Reading the interface between a minibinder and a halobacterial nuclease domain

The starting design is a 64-residue minibinder that rests two helices, a loop and the beginning of a third helix against its target, a MobA/VirD2-like nuclease domain-containing protein from Halobacteria. It covers several target strands, the loops around them and part of a helix.

The target sequence, which may be one domain of the protein: MTTYLDTDYRDTGSGDLVNYIGREGDTPVCDRADRPMSDERKEQFVEKSERHQFERHMIISPENGNDLSNDELGRETRKTMEQFTKGRPTATYAYSVHRDTEHPHAHVAMTGEKTDLYMDKGDIEETREHANERMVERSRYRNRRQEQERENERKNQEQELEDERRRASGRGR

The starting binder: MTEYSRRFARSSLKAISRSSKSLESKVRRLKQFSKKSKKVFLQVALEEGGFPEEVVEALKELVK

All structures and binding changes here are computed predictions, not measurements.

On the binder's first helix, Tyr4 and Phe8 lie against a patch that includes the target's own Tyr4, Ser61 and His103. On the second, Arg29 pairs with target Asp100 and Gln32 meets target Tyr20. Binder Phe33, Ser34 and Ser37 then run across the strands. Each step is compared with the working design, the best so far, which at first is the starting binder.

Does changing binder Tyr4 to Glu do anything to binding at all? Yes, it greatly weakens predicted binding. The tyrosine touches target Thr2, Tyr4, Ser61, Pro62, Glu63 and His103, and hydrogen-bonds to Ser61 and the Pro62 backbone. With glutamate, the binder cannot be placed reliably. Losing the broad ring probably hurts, as may bringing a negative charge near target Glu63.

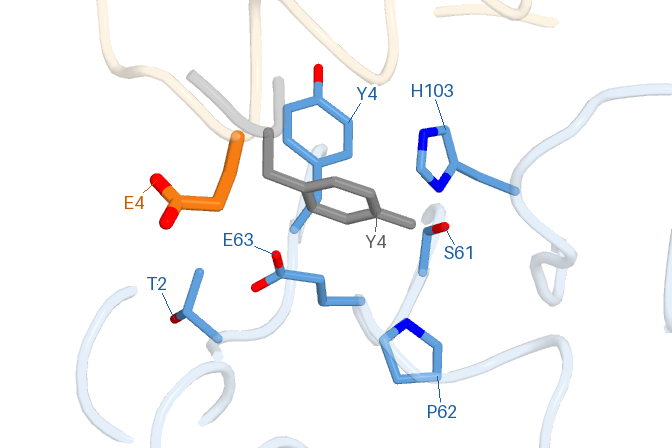
Binder Tyr4 to Glu near target Tyr4, Ser61, Pro62 and Glu63, with the old side chain gray, the new one orange and target residues blue. Dashes in these pictures mark polar contacts in a single prediction; some don't hold up in repeat predictions, and the text doesn't count them.

Does the variant with Arg28 to Tyr and Phe33 to Leu hold on to the target more tightly? Seemingly not; its modelled grip loosens sharply, and its position becomes uncertain. Binder Arg28 sits near the like charge of target Arg23, while Phe33 rests on target Ile59. Leucine may cover that hydrophobic spot less well, but this pair cannot tell us which substitution does the damage.

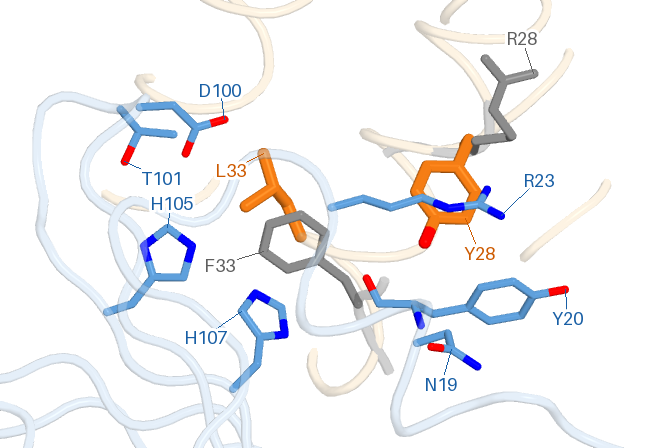
Binder Arg28 to Tyr and Phe33 to Leu, overlaid on the earlier pose near target Tyr20, Arg23 and His107.

Could Gln32 to Asn and Ser34 to Gly cost the binder some of its grip? No, the predicted grip tightens greatly, and this becomes the working design. The shorter Asn32 still leans on target Tyr20 and keeps its backbone hydrogen bond to His57, though it lacks glutamine's bond to the Tyr20 backbone and its contact with His107. Gly34 bonds to target Asp6 through its backbone, giving up serine's side-chain bond and its contact with Asp8. Binder Arg29 also loses a hydrogen bond to target His105. These changes are mostly losses and do not explain the gain.

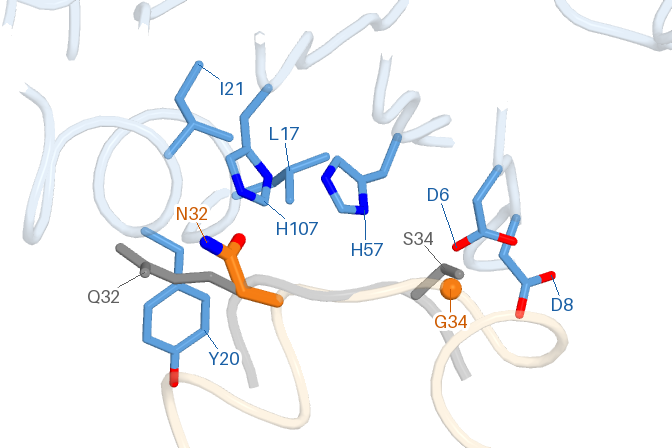
Binder Gln32 to Asn and Ser34 to Gly, with target Asp6, Asp8, Tyr20 and His57.

Is binding preserved with Ser5 to Asp and Arg29 to Lys? No, it is predicted to fall steeply, and no dependable arrangement of the two proteins emerges. In the working design, Ser5 touches target Tyr4, and Arg29 lies against target Glu24 while forming a salt bridge with Asp100. Aspartate may be awkward to bury beside a ring, and lysine keeps the charge without arginine's flat, forked tip. Either could be responsible.

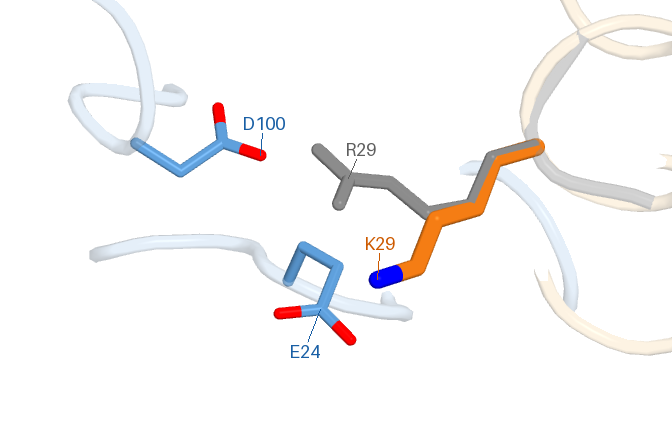
Binder Arg29 to Lys, overlaid on the earlier pose beside target Glu24 and Asp100.

Weaker or stronger: the binder with Phe33 to Trp and Ser37 to Lys? Much weaker, by prediction. Binder Phe33 now contacts target Ile59 and His107, and Ser37 hydrogen-bonds to target Tyr4 and Asp6. Both replacements are bigger, so crowding against the strands is plausible, but the variant's placement is too uncertain to show it.

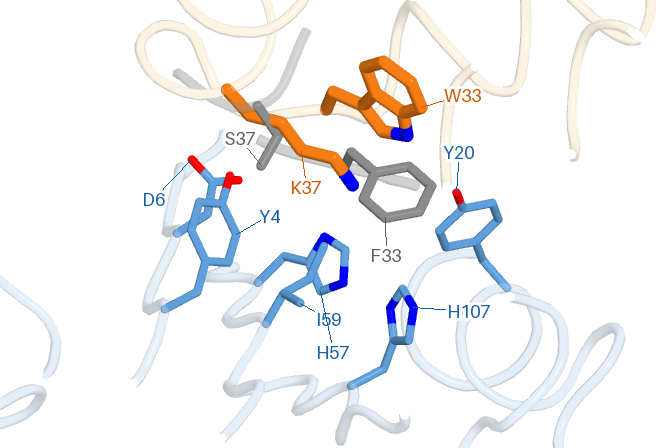
Binder Phe33 to Trp and Ser37 to Lys, with target Tyr4, Asp6, Ile59 and His107.

Does Asn32 to Thr make any difference to binding? Yes, it weakens it in the model. Like asparagine, threonine touches target Tyr20 and makes the backbone hydrogen bond to His57, so the contacts leave the loss unexplained. Threonine branches close to the backbone, which may suit this end of the helix less well.

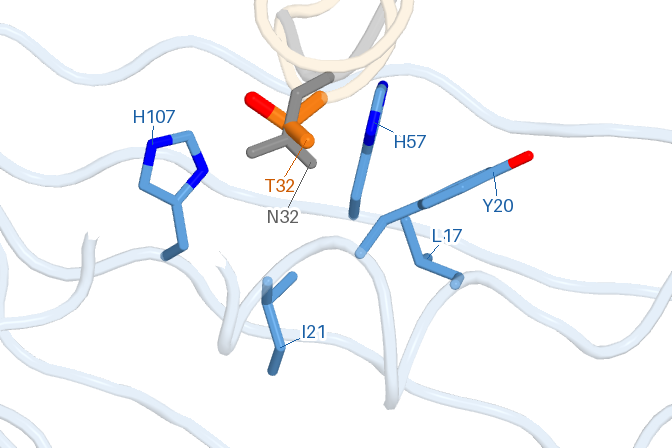
Binder Asn32 to Thr among target Leu17, Tyr20, Ile21 and His57.

Does the binder hold on more tightly with Tyr4 to Ser? Seemingly not; its computed grip is far looser, with no trustworthy pose. Serine keeps a hydroxyl but holds it close to the backbone. It presumably can neither reach target Ser61 and Pro62 as tyrosine does nor cover the surface around them.

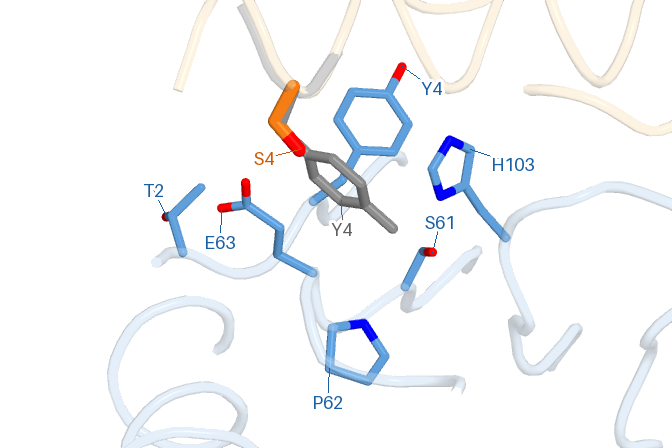
Binder Tyr4 to Ser, overlaid on the earlier pose near target Ser61, Pro62, Glu63 and His103.

Could Ala15 to Tyr and Asn32 to Gln cost the binder some of its hold? Yes, the predicted hold loosens greatly, and the binder has no clear seat. Its small Ala15 touches target Thr101, where a tyrosine ring might not fit. Glutamine restores the starting residue beside target Tyr20 and His57, and that reversal may contribute too.

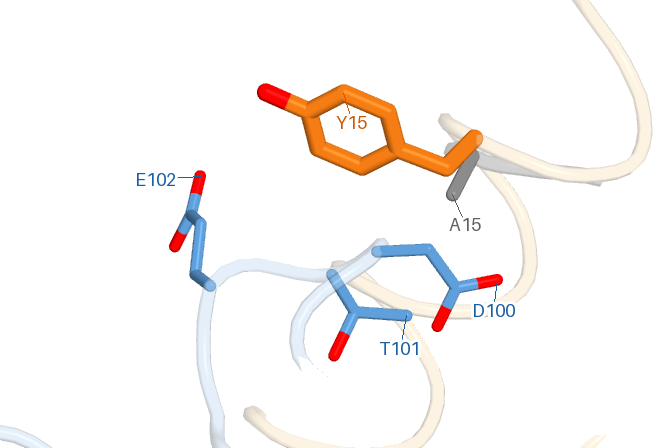
Binder Ala15 to Tyr, overlaid on the earlier pose beside target Asp100, Thr101 and Glu102.

Is binding preserved in the variant with Phe8 to Ala and Phe33 to Leu? No, it is expected to be greatly reduced, and the modelled complex is unreliable. Binder Phe8 lies among target Tyr4, Ser61, His103 and His105, while Phe33 covers target Ile59 and His107. Removing both rings likely thins the packing in two places, although their shares cannot be separated.

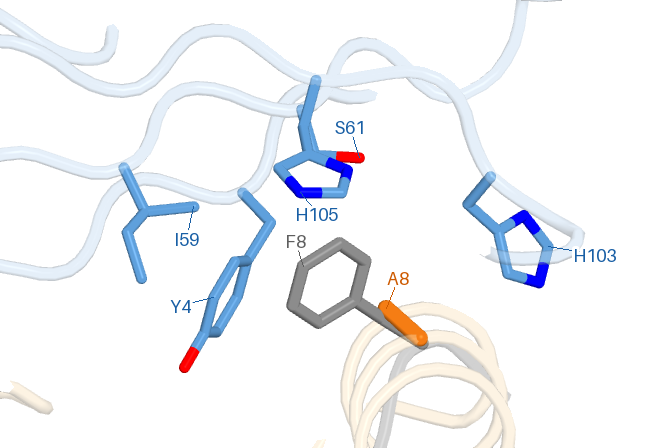
Binder Phe8 to Ala, with target Tyr4, Ser61, His103 and His105.

Is the binder weaker or stronger with Ser11 to Thr and Ser37 to Asp? Far weaker in the prediction, which offers no convincing pose. Binder Ser11 touches target Glu102 and hydrogen-bonds to its backbone, a close fit that an extra methyl could disturb. Ser37 bonds to target Tyr4 and Asp6, so aspartate there would probably face another negative charge. Neither explanation is tested alone.

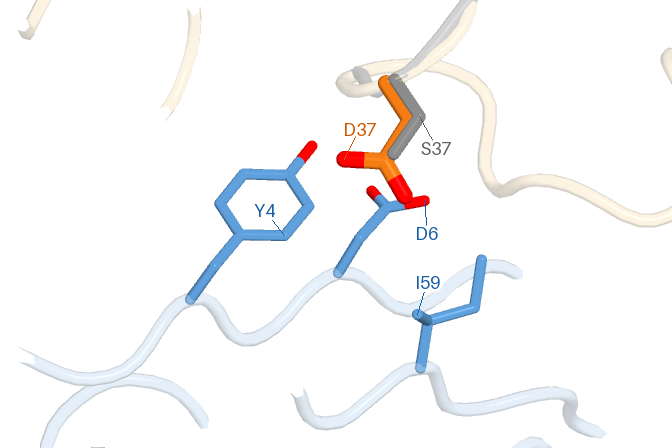
Binder Ser37 to Asp, overlaid on the earlier pose near target Tyr4, Asp6 and Ile59.

Does Gly34 to Ser do anything to binding? Yes, it strengthens predicted binding, and the serine is carried forward. It keeps the backbone hydrogen bond to target Asp6, adds another through its hydroxyl and touches target Asp8. Binder Asn32 also gains a hydrogen bond to target Tyr20. A small hydrogen-bond donor seems well suited to this acidic strand. The working design now differs from the start only by Gln32 to Asn, which points to asparagine as the source of the earlier paired gain.

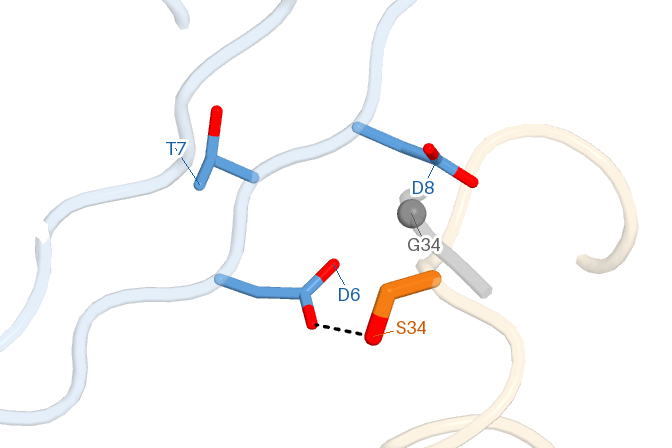
Binder Gly34 to Ser beside target Asp6, Thr7 and Asp8.

Does the Phe8 to Ile variant grip the target more tightly? Seemingly not; its modelled grip loosens greatly, and where it sits is unclear. Isoleucine is hydrophobic too, but shorter and branched. The site formed by target Tyr4, Ser61, His103 and His105 contains three rings and appears to favor phenylalanine's flat face.

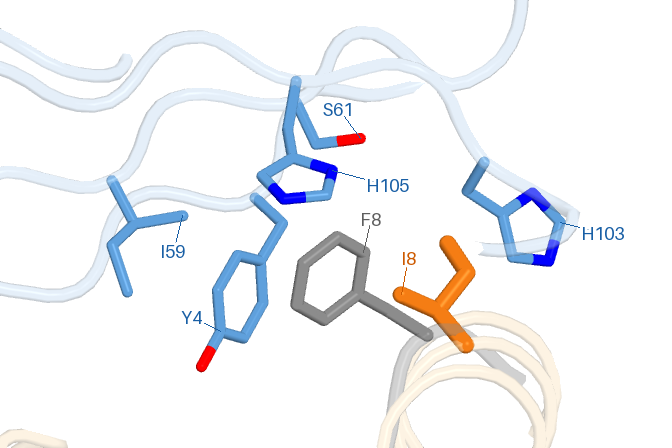
Binder Phe8 to Ile, overlaid on the earlier pose among target Tyr4, Ile59, His103 and His105.

Could Phe8 to Arg cost the binder some of its grip? Yes, a great deal of it according to the model, and the binder takes a different pose. Arginine forms a salt bridge with target Asp34 instead of occupying phenylalanine's site by His103 and His105. The new charge pair apparently cannot make up for the lost aromatic packing.

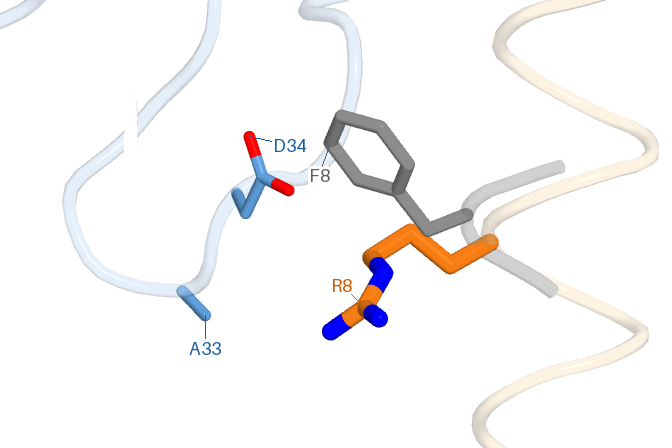
Binder Phe8 to Arg near target Ala33 and Asp34, with the earlier binder overlaid on the variant's pose.

Is binding preserved when the binder carries Tyr4 to Ala and Ser5 to Met? No, computed binding is much reduced. Ala4 only grazes target Thr2 and Tyr4, and the hydrogen bonds to Ser61 and Pro62 disappear. Met5 touches target Tyr4, as serine does. Elsewhere, binder Arg7 gains packing against target Glu63 and His103, and binder Lys14 pairs with target Glu102. Meanwhile, binder Phe8 loses target His103, Ser11 its bond to the target Glu102 backbone, and Lys21 its salt bridge with target Glu24. Given the single substitutions at position 4, the missing tyrosine is the likeliest cause.

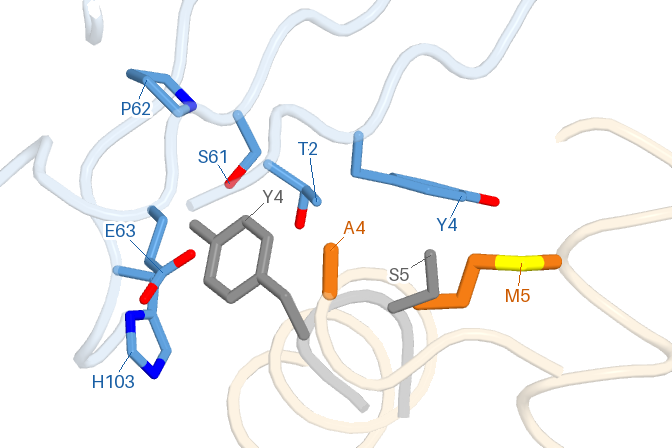
Binder Tyr4 to Ala and Ser5 to Met, with target Thr2, Tyr4, Ser61 and Pro62.

Weaker or stronger: the binder with Arg29 to His? Weaker, as modelled. Histidine still touches target Tyr20 and even hydrogen-bonds to it, but the salt bridge with target Asp100 is gone. Binder Ala15 also parts from target Thr101, and Asn32 loses its hydrogen bond to target Tyr20. Shorter and mostly uncharged, histidine is probably a poorer partner for the acidic loop.

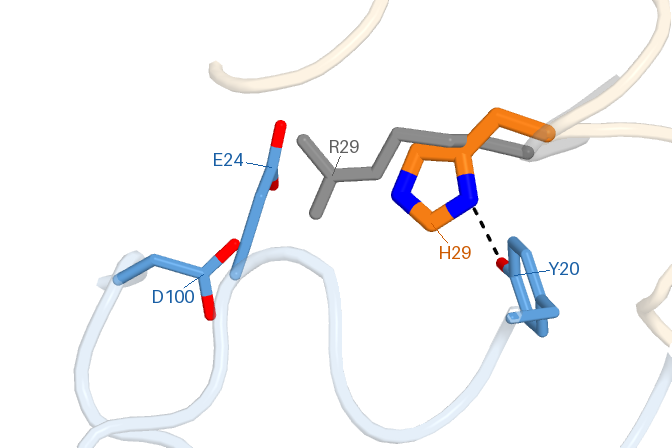
Binder Arg29 to His, with target Tyr20, Glu24 and Asp100.

Do Arg28 to Tyr and Ser37 to Ala affect binding at all? Yes, they are predicted to strengthen it, and both enter the working design. Tyr28 keeps the contact with target Tyr20 without placing a positive charge beside target Arg23. Ala37 merely brushes target Tyr4 and Asp6, giving up serine's hydrogen bonds, and binder Asn32 loses its bond to target Tyr20. Relief of repulsion is a plausible reason for the gain, as is alanine's preference for helices, but neither substitution is isolated. Since Tyr28 is tolerated here, suspicion for its earlier paired loss shifts toward Phe33 to Leu.

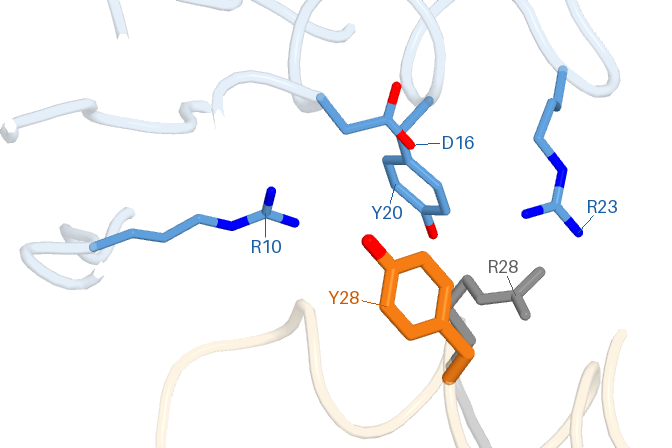
Binder Arg28 to Tyr among target Arg10, Asp16, Tyr20 and Arg23.

Does the variant with Lys21 to Arg and Arg29 to Asn hold on more tightly? Seemingly not; its predicted grip is far looser, and it cannot be positioned with confidence. Binder Lys21 pairs with target Glu24, which arginine could in principle also do. A short, neutral Asn29 cannot replace the salt bridge to target Asp100 and may cover less of Tyr20. That reading fits the histidine result, though position 21 could contribute.

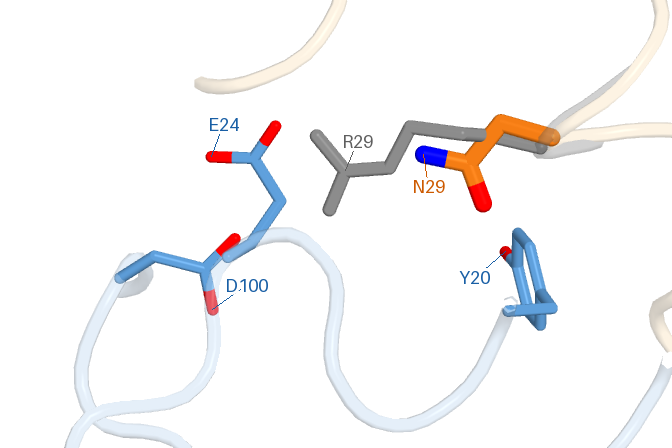
Binder Arg29 to Asn, overlaid on the earlier pose near target Tyr20, Glu24 and Asp100.

The best design overall carries Arg28 to Tyr, Gln32 to Asn and Ser37 to Ala. It is predicted to bind far better than the start, with a confidently modelled interface in which Asn32 also hydrogen-bonds to target Arg10.

Its sequence: MTEYSRRFARSSLKAISRSSKSLESKVYRLKNFSKKAKKVFLQVALEEGGFPEEVVEALKELVK

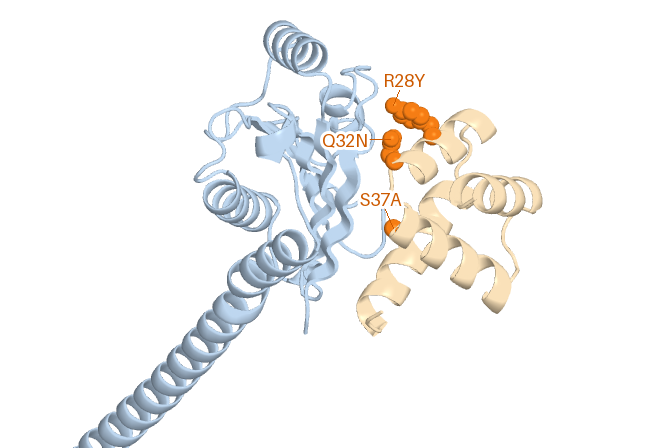
The whole final complex, with the target pale blue, the binder pale orange and the substituted Tyr28, Asn32 and Ala37 side chains as orange spheres.

What, then, does this target want from a binder? The predictions favor two aromatic anchors on the first helix: tyrosine at position 4, reaching target Ser61 and Pro62, and phenylalanine at 8, among target Tyr4, His103 and His105. Further along, they favor arginine at 29 to pair with target Asp100, asparagine over glutamine or threonine at 32 beside target Tyr20, and serine over glycine at 34 against target Asp6. With less certainty, because the evidence comes from paired substitutions, they favor a neutral tyrosine at 28, phenylalanine at 33 on target Ile59, and a small, uncharged residue at 37.

The predictions argue most clearly against giving up either anchor ring, even for a side chain that keeps a hydroxyl or stays hydrophobic. They also discourage replacing Arg29 and, more tentatively, putting either charge at position 37 or a positive charge beside target Arg23.